The target was a putative tail fiber protein from an unclassified Caudoviricetes phage, possibly just one domain of it: MSVLLKNNARTTLATAISSVDTLIRVRVGHGDMFPTPTKPEEWFPVTIEDESGNIEVCRASLRNGDAISVQRGAEGSQARAFIAGAAVELRLTAGALADLKGMGGAGKLLLNITDAKLEGQ

The starting binder was a 120-residue nanobody: QVQLQESGGGLVQPGGSLRLSCTASESISSLDVVGWYRQISGKERELVARIIIIYNRPDYSDSVKGRFTITRDNTKNTVYLQMNSLKRGDTAVYYCNALKLARYDAADIWGQGTQVTVSS

Computed backbone of the complex, before any changes:
């Protein structure tokens, strides 16, 4: 797996999701804040949090514009329903950090981190 | 309107095998993700397996890795779930799901489900 990271990827749900929906829609035009996977091994973390403090971690494997396909309930979190307006963010999760460590295995060089280099400076 | 039709469910003994089919009303290559979910009685629907169509890449839940295999046949517009070494805990209604990721109008499509019962 090869995690993608991007600065300032923060938005909200445009539409509510149930505990089983694997399609997330974000506010119009905000999808471009998030990475675009182009290879089978690429992914990025997505955290959803509502105003009550309920948190779920998801793994995104596809994005087209403002539509993001995710695996729900990742990294020990539980899938649950969220209403429109819930926060949607790319956060550096434990799983993302573990994936970055795997990329840097032998060398521990910053070169391995550049594959996860930030986009959209 | 894309429609999905599941088939292949039934009754099987523990250790047995079944193959589920999900036939789409249009080309599988027009879809972005096709997968299988299941609902065990009294529980929320959960992911079993999915395939990202453009990459032909399967993802599996931990509970089915090594026992289940998802494949596709574009000529039949069909995605298969081969289920081997079935356990009583695999008893559920199995649903096919497909995603189309349109830039402005994405779609999330579900089949009606097929029952799988693992019982001796």
């Amino acid at each position: 797996m090869s995690v993608l990271l991007k600065n300032n990827a923060r938005t909200t749900l445009a539409t509510a999701i149930s505990s089983v929906d694997t399609l997330i829609r974000v506010r119009v035009g905000h999808g471009d804040m998030f990475p675009t996977p182009t290879k089978p091994e690429e992914w990025f973390p997505v955290t959803i949090e509502d105003e009550s403090g309920n948190i779920e971690v998801c793994r995104a494997s596809l994005r087209n514009g403002d539509a993001i396909s995710v695996q729900r309930g990742a990294e020990g979190s539980q899938a649950r329903a969220f209403i429109a307006g819930a926060a949607v963010e790319l956060r550096l999760t434990a799983g993302a950090l573990a994936d970055l460590k795997g990329m840097g295995g032998a060398g521990k060089l910053l070169l391995n981190i550049t594959d996860a280099k930030l986009e959209g400076q | 309107q894309v429609q999905l039709q599941e088939s292949g469910g039934g009754l099987v003994q523990p250790g047995g095998s079944l193959r589920l089919s999900c036939t789409a009303s249009e080309s599988i290559s027009s879809l972005d993700v096709v997968g299988w979910y299941r609902q065990i009685s009294g529980k929320e629907r959960e992911l079993v397996a999915r395939i990202i169509i453009i990459y032909n890449r399967p993802d599996y839940s931990d509970s089915v890795k090594g026992r289940f295999t998802i494949t596709r046949d574009n000529t039949k517009n069909t995605v298969y779930l081969q289920m081997n070494s079935l356990k009583r805990g695999d008893t559920a209604v199995y649903y096919c799901n497909a995603l189309k990721l349109a830039r402005y109008d994405a779609a999330d499509i579900w089949g009606q489900g097929t029952q799988v019962t693992v019982s001796s």

The site combined target strands (L23, R25, S61 to N64, A67 to S69, Q71) with loops (S19, V20, T22, T38 to P40, G65). The nanobody met it with CDR2, CDR3 and some framework. Numbering is sequential along each chain and follows no antibody scheme. All structures and binding effects here are model predictions, not experimental findings. Each variant was built on, and compared with, the best design so far: the template.

The first edit was Y to W at position 55, in CDR2. The tyrosine hydrogen-bonded to the backbone of target P37 and K39 and rested against T38, K39, P40 and L62. Predicted engagement intensified, and this variant became the template. Tryptophan kept the packing without the hydrogen bonds, while binder L99 eased away from target T22. A broader ring probably covered this loop better.

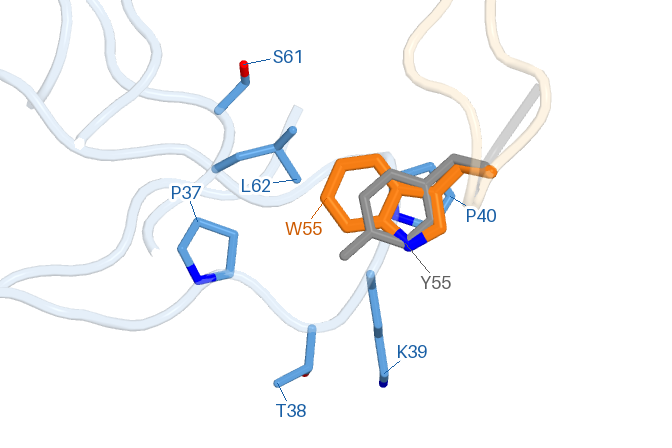
Y to W at position 55 beside target P37 to P40, S61 and L62, with the old side chain gray, the new one orange and target residues blue. Only one of the repeated predictions is pictured each time, with dashes for its possible hydrogen bonds; the text goes by what most predictions agree on, which may be fewer bonds.

In CDR3 came L to I at position 99, where leucine now only grazed target T22, L23 and S69. In terms of predicted binding, this was an improvement, and it was carried forward. Isoleucine settled against T22 and L23, perhaps because branching nearer the backbone placed its bulk within their reach.

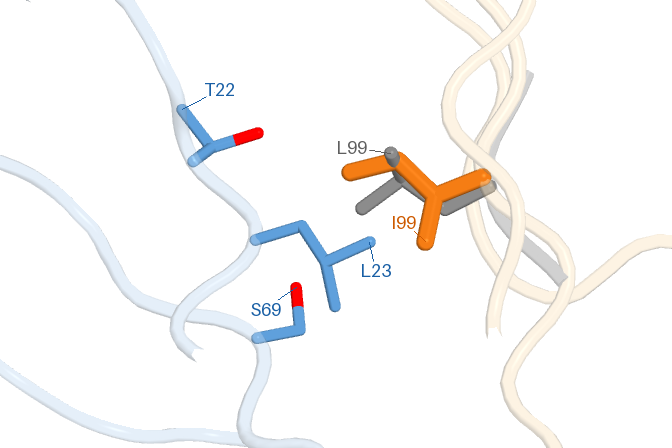
L to I at position 99, with target T22, L23 and S69.

One variant combined R to S at position 50, I to T at 52 and L to R at 101. Binder R50 hydrogen-bonded to target S61, S69 and the V70 backbone, and I52 leaned on L62. Binder L101 lay against L62 and A67, its backbone bonded to N64. With these edits in place, predicted binding fell sharply, and no reliable pose emerged. Losing two greasy partners of L62 may have mattered, but the edits could not be separated.

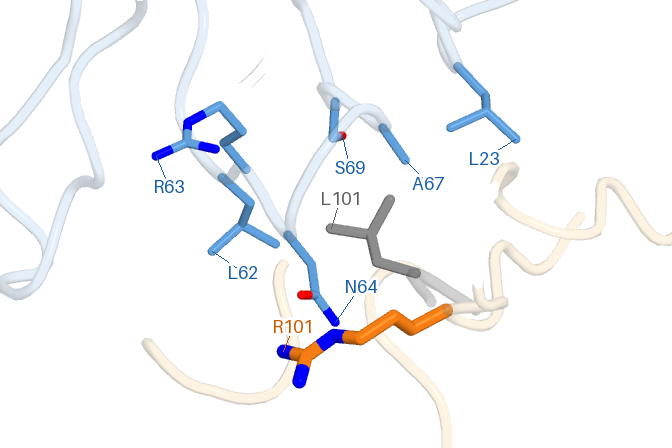
L to R at position 101, with the variant laid onto the earlier pose, near target L23, L62 to N64, A67 and S69.

Next was I to V at position 54, a CDR2 residue that just brushed target L62. Modelled engagement persisted essentially unchanged, and the template stayed. Valine brushed L62 too, so the missing carbon probably did little.

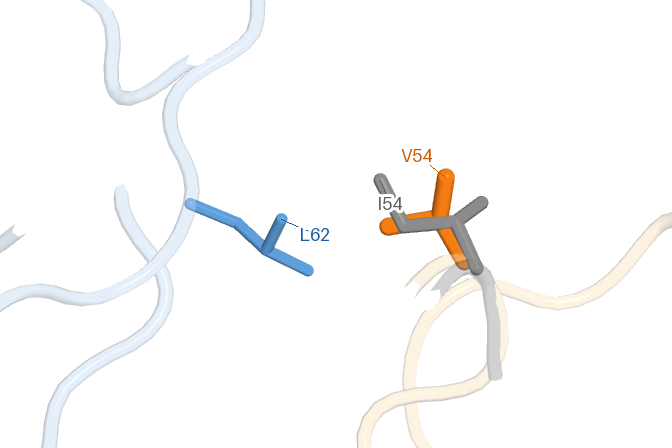
I to V at position 54, beside target L62.

Another variant joined R to K at position 50, R to L at 57 and D to S at 108. Binder R50 held its hydrogen bonds to the target strand, R57 bonded to the backbone of target P40, and D108 sat near the like-charged target D21. The set was a predicted improvement and became the template.

Binder K50 only skimmed target Q71, L57 rested on P40, and S108 met L23. Binder Y37 and I99 lost their hydrogen bond and packing, respectively, with target T22. Relief of charge repulsion and a nonpolar partner for proline were both plausible reasons, though no edit could be credited alone.

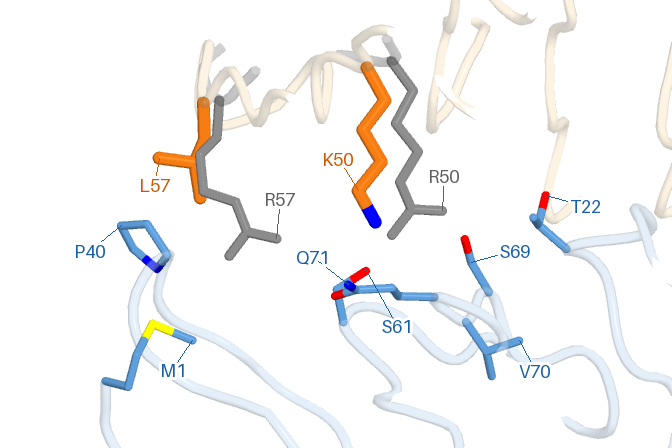
R to K at position 50 and R to L at 57, with target M1, T22, P40, S61 and S69 to Q71.

Then came V to I at position 33 in CDR1, I to V at 54 and L to F at 101. The first two residues lay at the fringe of target L62, while L101 nestled against L62, A67 and S69 and kept its backbone bond to N64. Computed binding fell steeply, leaving no dependable pose. Valine at 54 had been neutral earlier, so crowding by the larger residues at 33 or 101 was the likelier cause.

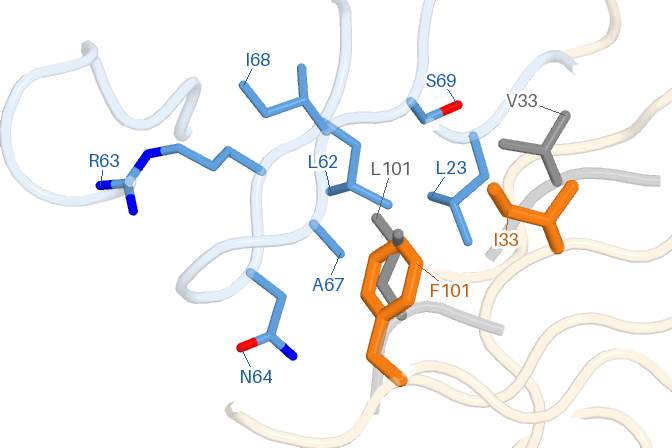
L to F at position 101 and V to I at 33, near target L23, L62 to N64 and A67 to S69.

A to E at position 106 changed a CDR3 alanine that sat against target L23 and bonded through its backbone to R25. Predicted engagement waned severely. Glutamate found no lasting contact, binder I99 left target L23, and binder L101 and R103 made new contacts with N64 and R25. The long, charged side chain apparently did not fit, shifting the loop.

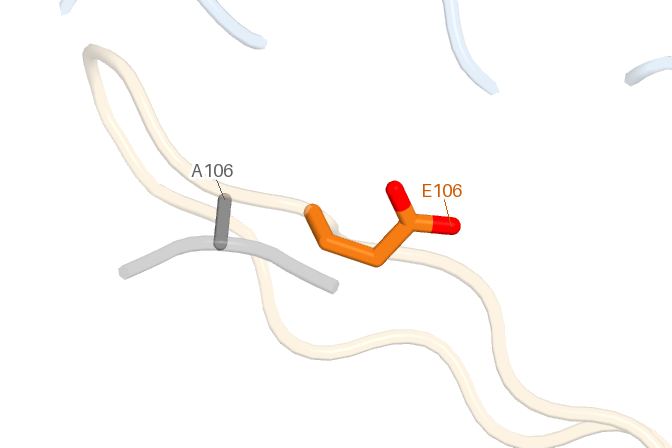
A to E at position 106, with the old binder laid onto the new pose and no target residue near enough to draw.

The following variant carried D to E at position 32, L to N at 57 and D to Q at 59. Binder D32 and D59 lightly touched target L62 and Q71, respectively, and L57 lay on P40. This was a large predicted step backward. Binder E32 reached L62, but N57 and Q59 held no steady contact, and A106 slipped off target L23. Uncovering P40 may have contributed, though the edits were not tried singly.

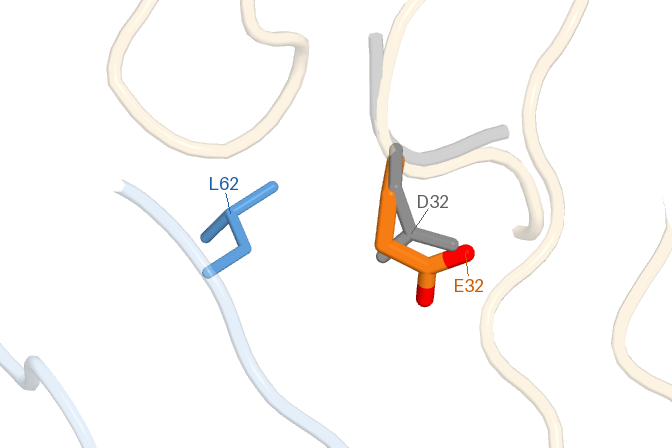
D to E at position 32, beside target L62.

I to V at position 54 returned on the current template, where isoleucine still grazed target L62. Predicted binding stayed about level. Valine again made only glancing contact, as suits a peripheral position.

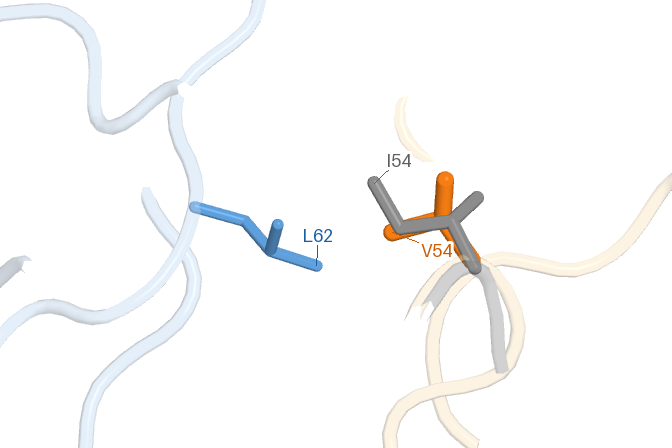
I to V at position 54 on the current template, with target L62.

I to L at position 54 rearranged that same lightly touching side chain. Modelled engagement persisted much as before, and isoleucine stayed. Leucine had no consistent target contact, suggesting that the brush with L62 was dispensable.

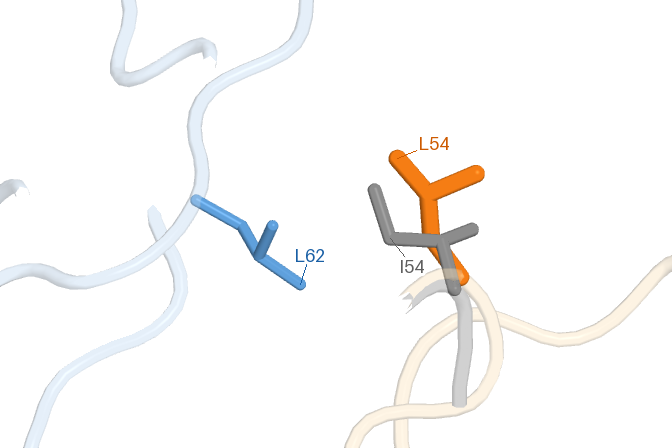
I to L at position 54, near target L62.

I to M at position 99 replaced a residue resting on target L23. For predicted binding, it was a big step backward. Methionine touched both T22 and L23, so the contacts did not explain the drop. Isoleucine's stiffer, beta-branched shape may have suited this spot better than either methionine or leucine.

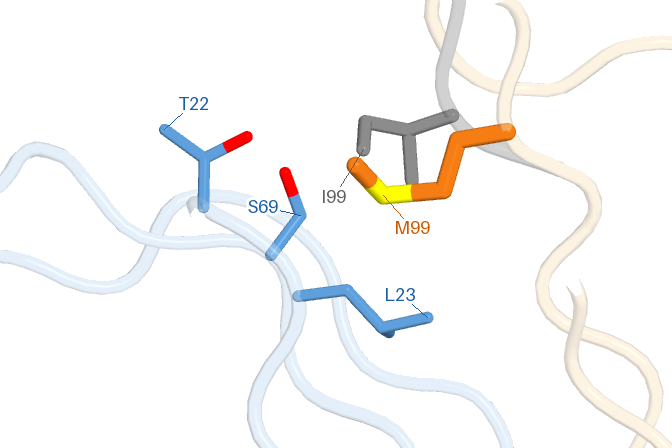
I to M at position 99, with target T22, L23 and S69.

W to E at position 55 exchanged the ring lying across target T38, K39 and P40. With glutamate in place, predicted binding fell heavily, and the model could not place the binder with confidence. Any attraction to K39 seemingly could not replace an aromatic surface.

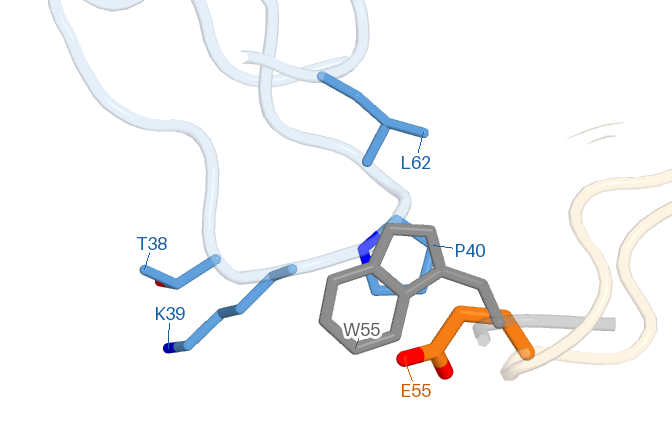
W to E at position 55, by target T38 to P40 and L62.

S to Y at position 108 enlarged a CDR3 residue that touched target L23. Computed engagement waned greatly. Yet tyrosine lay against D21 and L23 and bonded to the T22 backbone, and binder Y37 regained its bond to target T22. These added contacts left the loss unexplained, although the bulky ring may have strained the fit.

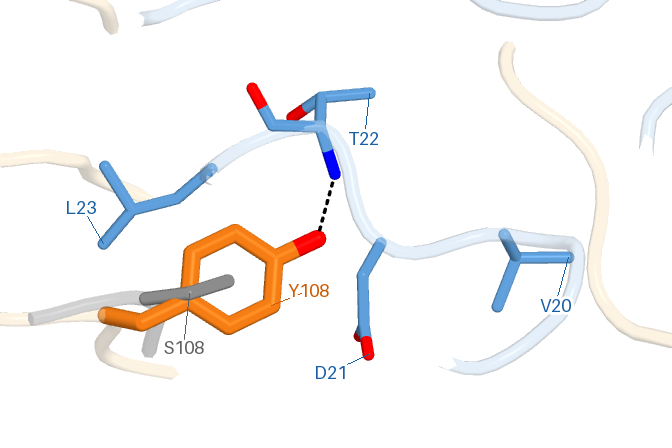
S to Y at position 108, alongside target V20 to L23.

A to G at position 106 removed the methyl group facing target L23, beside the backbone bond to R25. This was a major predicted step backward. Glycine scarcely reached either residue, probably because it offered no side chain and loosened the loop.

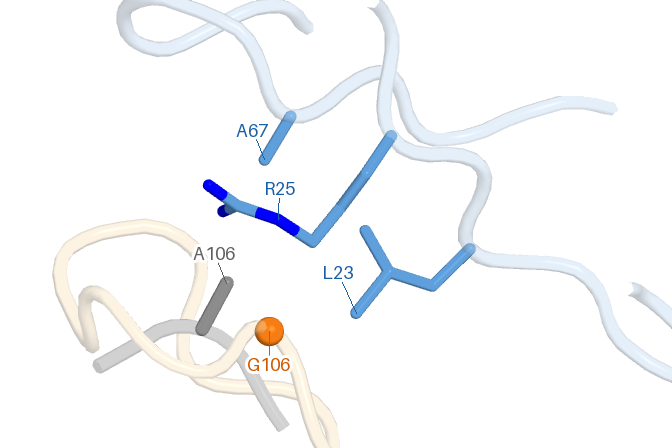
A to G at position 106, with target L23, R25 and A67.

A to H at position 102 altered a CDR3 residue at the edge of target N64. Predicted binding stayed roughly level, and the template was retained. Histidine also just skirted N64, so its ring probably pointed toward solvent.

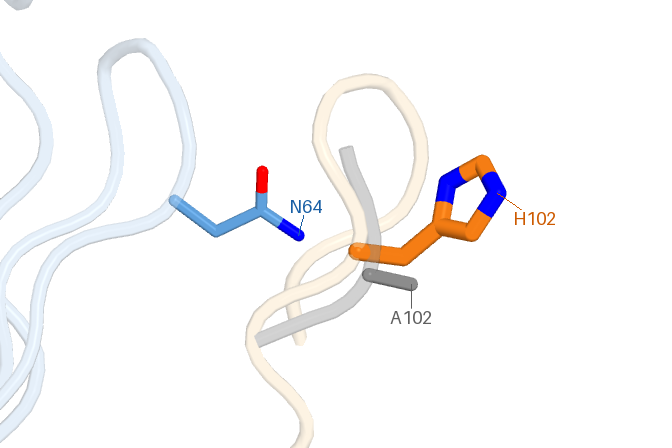
A to H at position 102, near target N64.

A to V at position 106 added two methyl groups to the alanine that met target L23 and R25. Modelled engagement waned markedly, even though valine kept the backbone bond and pressed against L23, R25 and A67. Taken with glycine and glutamate, this suggested a space sized for a single methyl.

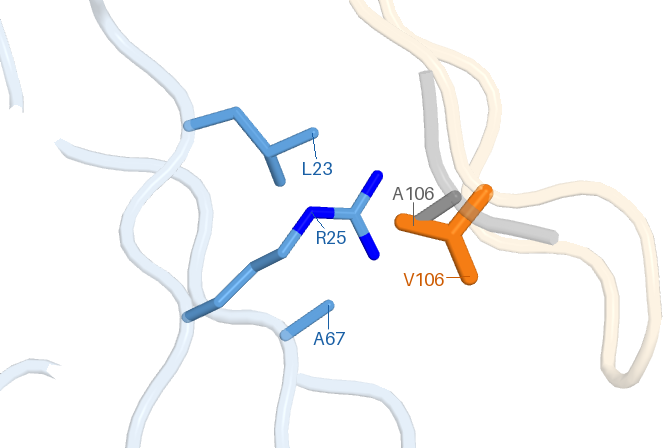
A to V at position 106, among target L23, R25 and A67.

I to G at position 52 removed a CDR2 side chain that leaned on target L62. In predicted terms, it was a long step backward. Glycine made no stable contact, presumably leaving part of that leucine uncovered.

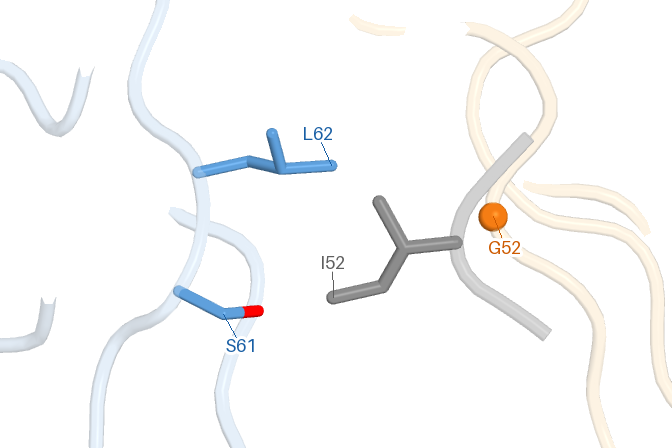
I to G at position 52, with target S61 and L62.

The best design overall carried K50, W55, L57, I99 and S108. It was predicted to bind far better than the start, with moderate confidence in its interface.

Its sequence was: QVQLQESGGGLVQPGGSLRLSCTASESISSLDVVGWYRQISGKERELVAKIIIIWNLPDYSDSVKGRFTITRDNTKNTVYLQMNSLKRGDTAVYYCNAIKLARYDAASIWGQGTQVTVSS

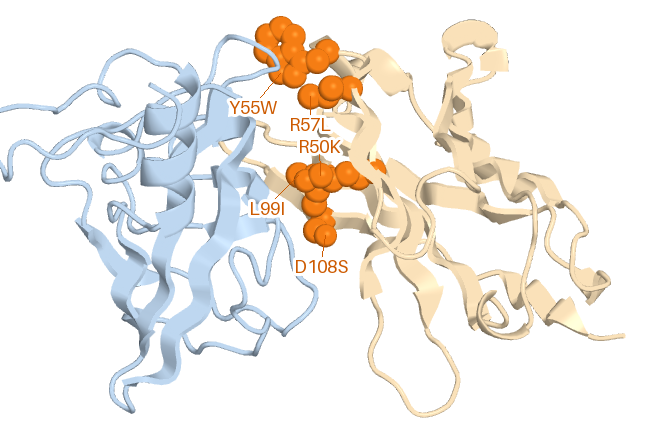
The final complex, with the target pale blue, the binder pale orange and side chains that differ from the start as orange spheres.

The predictions favored a closely fitted, largely nonpolar binder surface. In CDR2, that meant a large aromatic at 55 over target T38 to P40, best supplied by tryptophan, and isoleucine at 52 against L62. In CDR3, it meant isoleucine at 99 and alanine at 106 against target L23. Binder L101 covered L62, A67 and S69, though it was never edited alone. Backbone bonds from binder 101 and 106 to target N64 and R25, and a bond from framework E44 to target S19, completed the fit. Binder K50, L57 and S108 were favored as a set, while positions 54 and 102 tolerated the edits tried.

The predictions argued against glutamate at 55, glycine at 52, methionine at 99, tyrosine at 108, and either growing or shrinking the alanine at 106. On this target, they rewarded side chains of suitable size and shape more than extra contacts.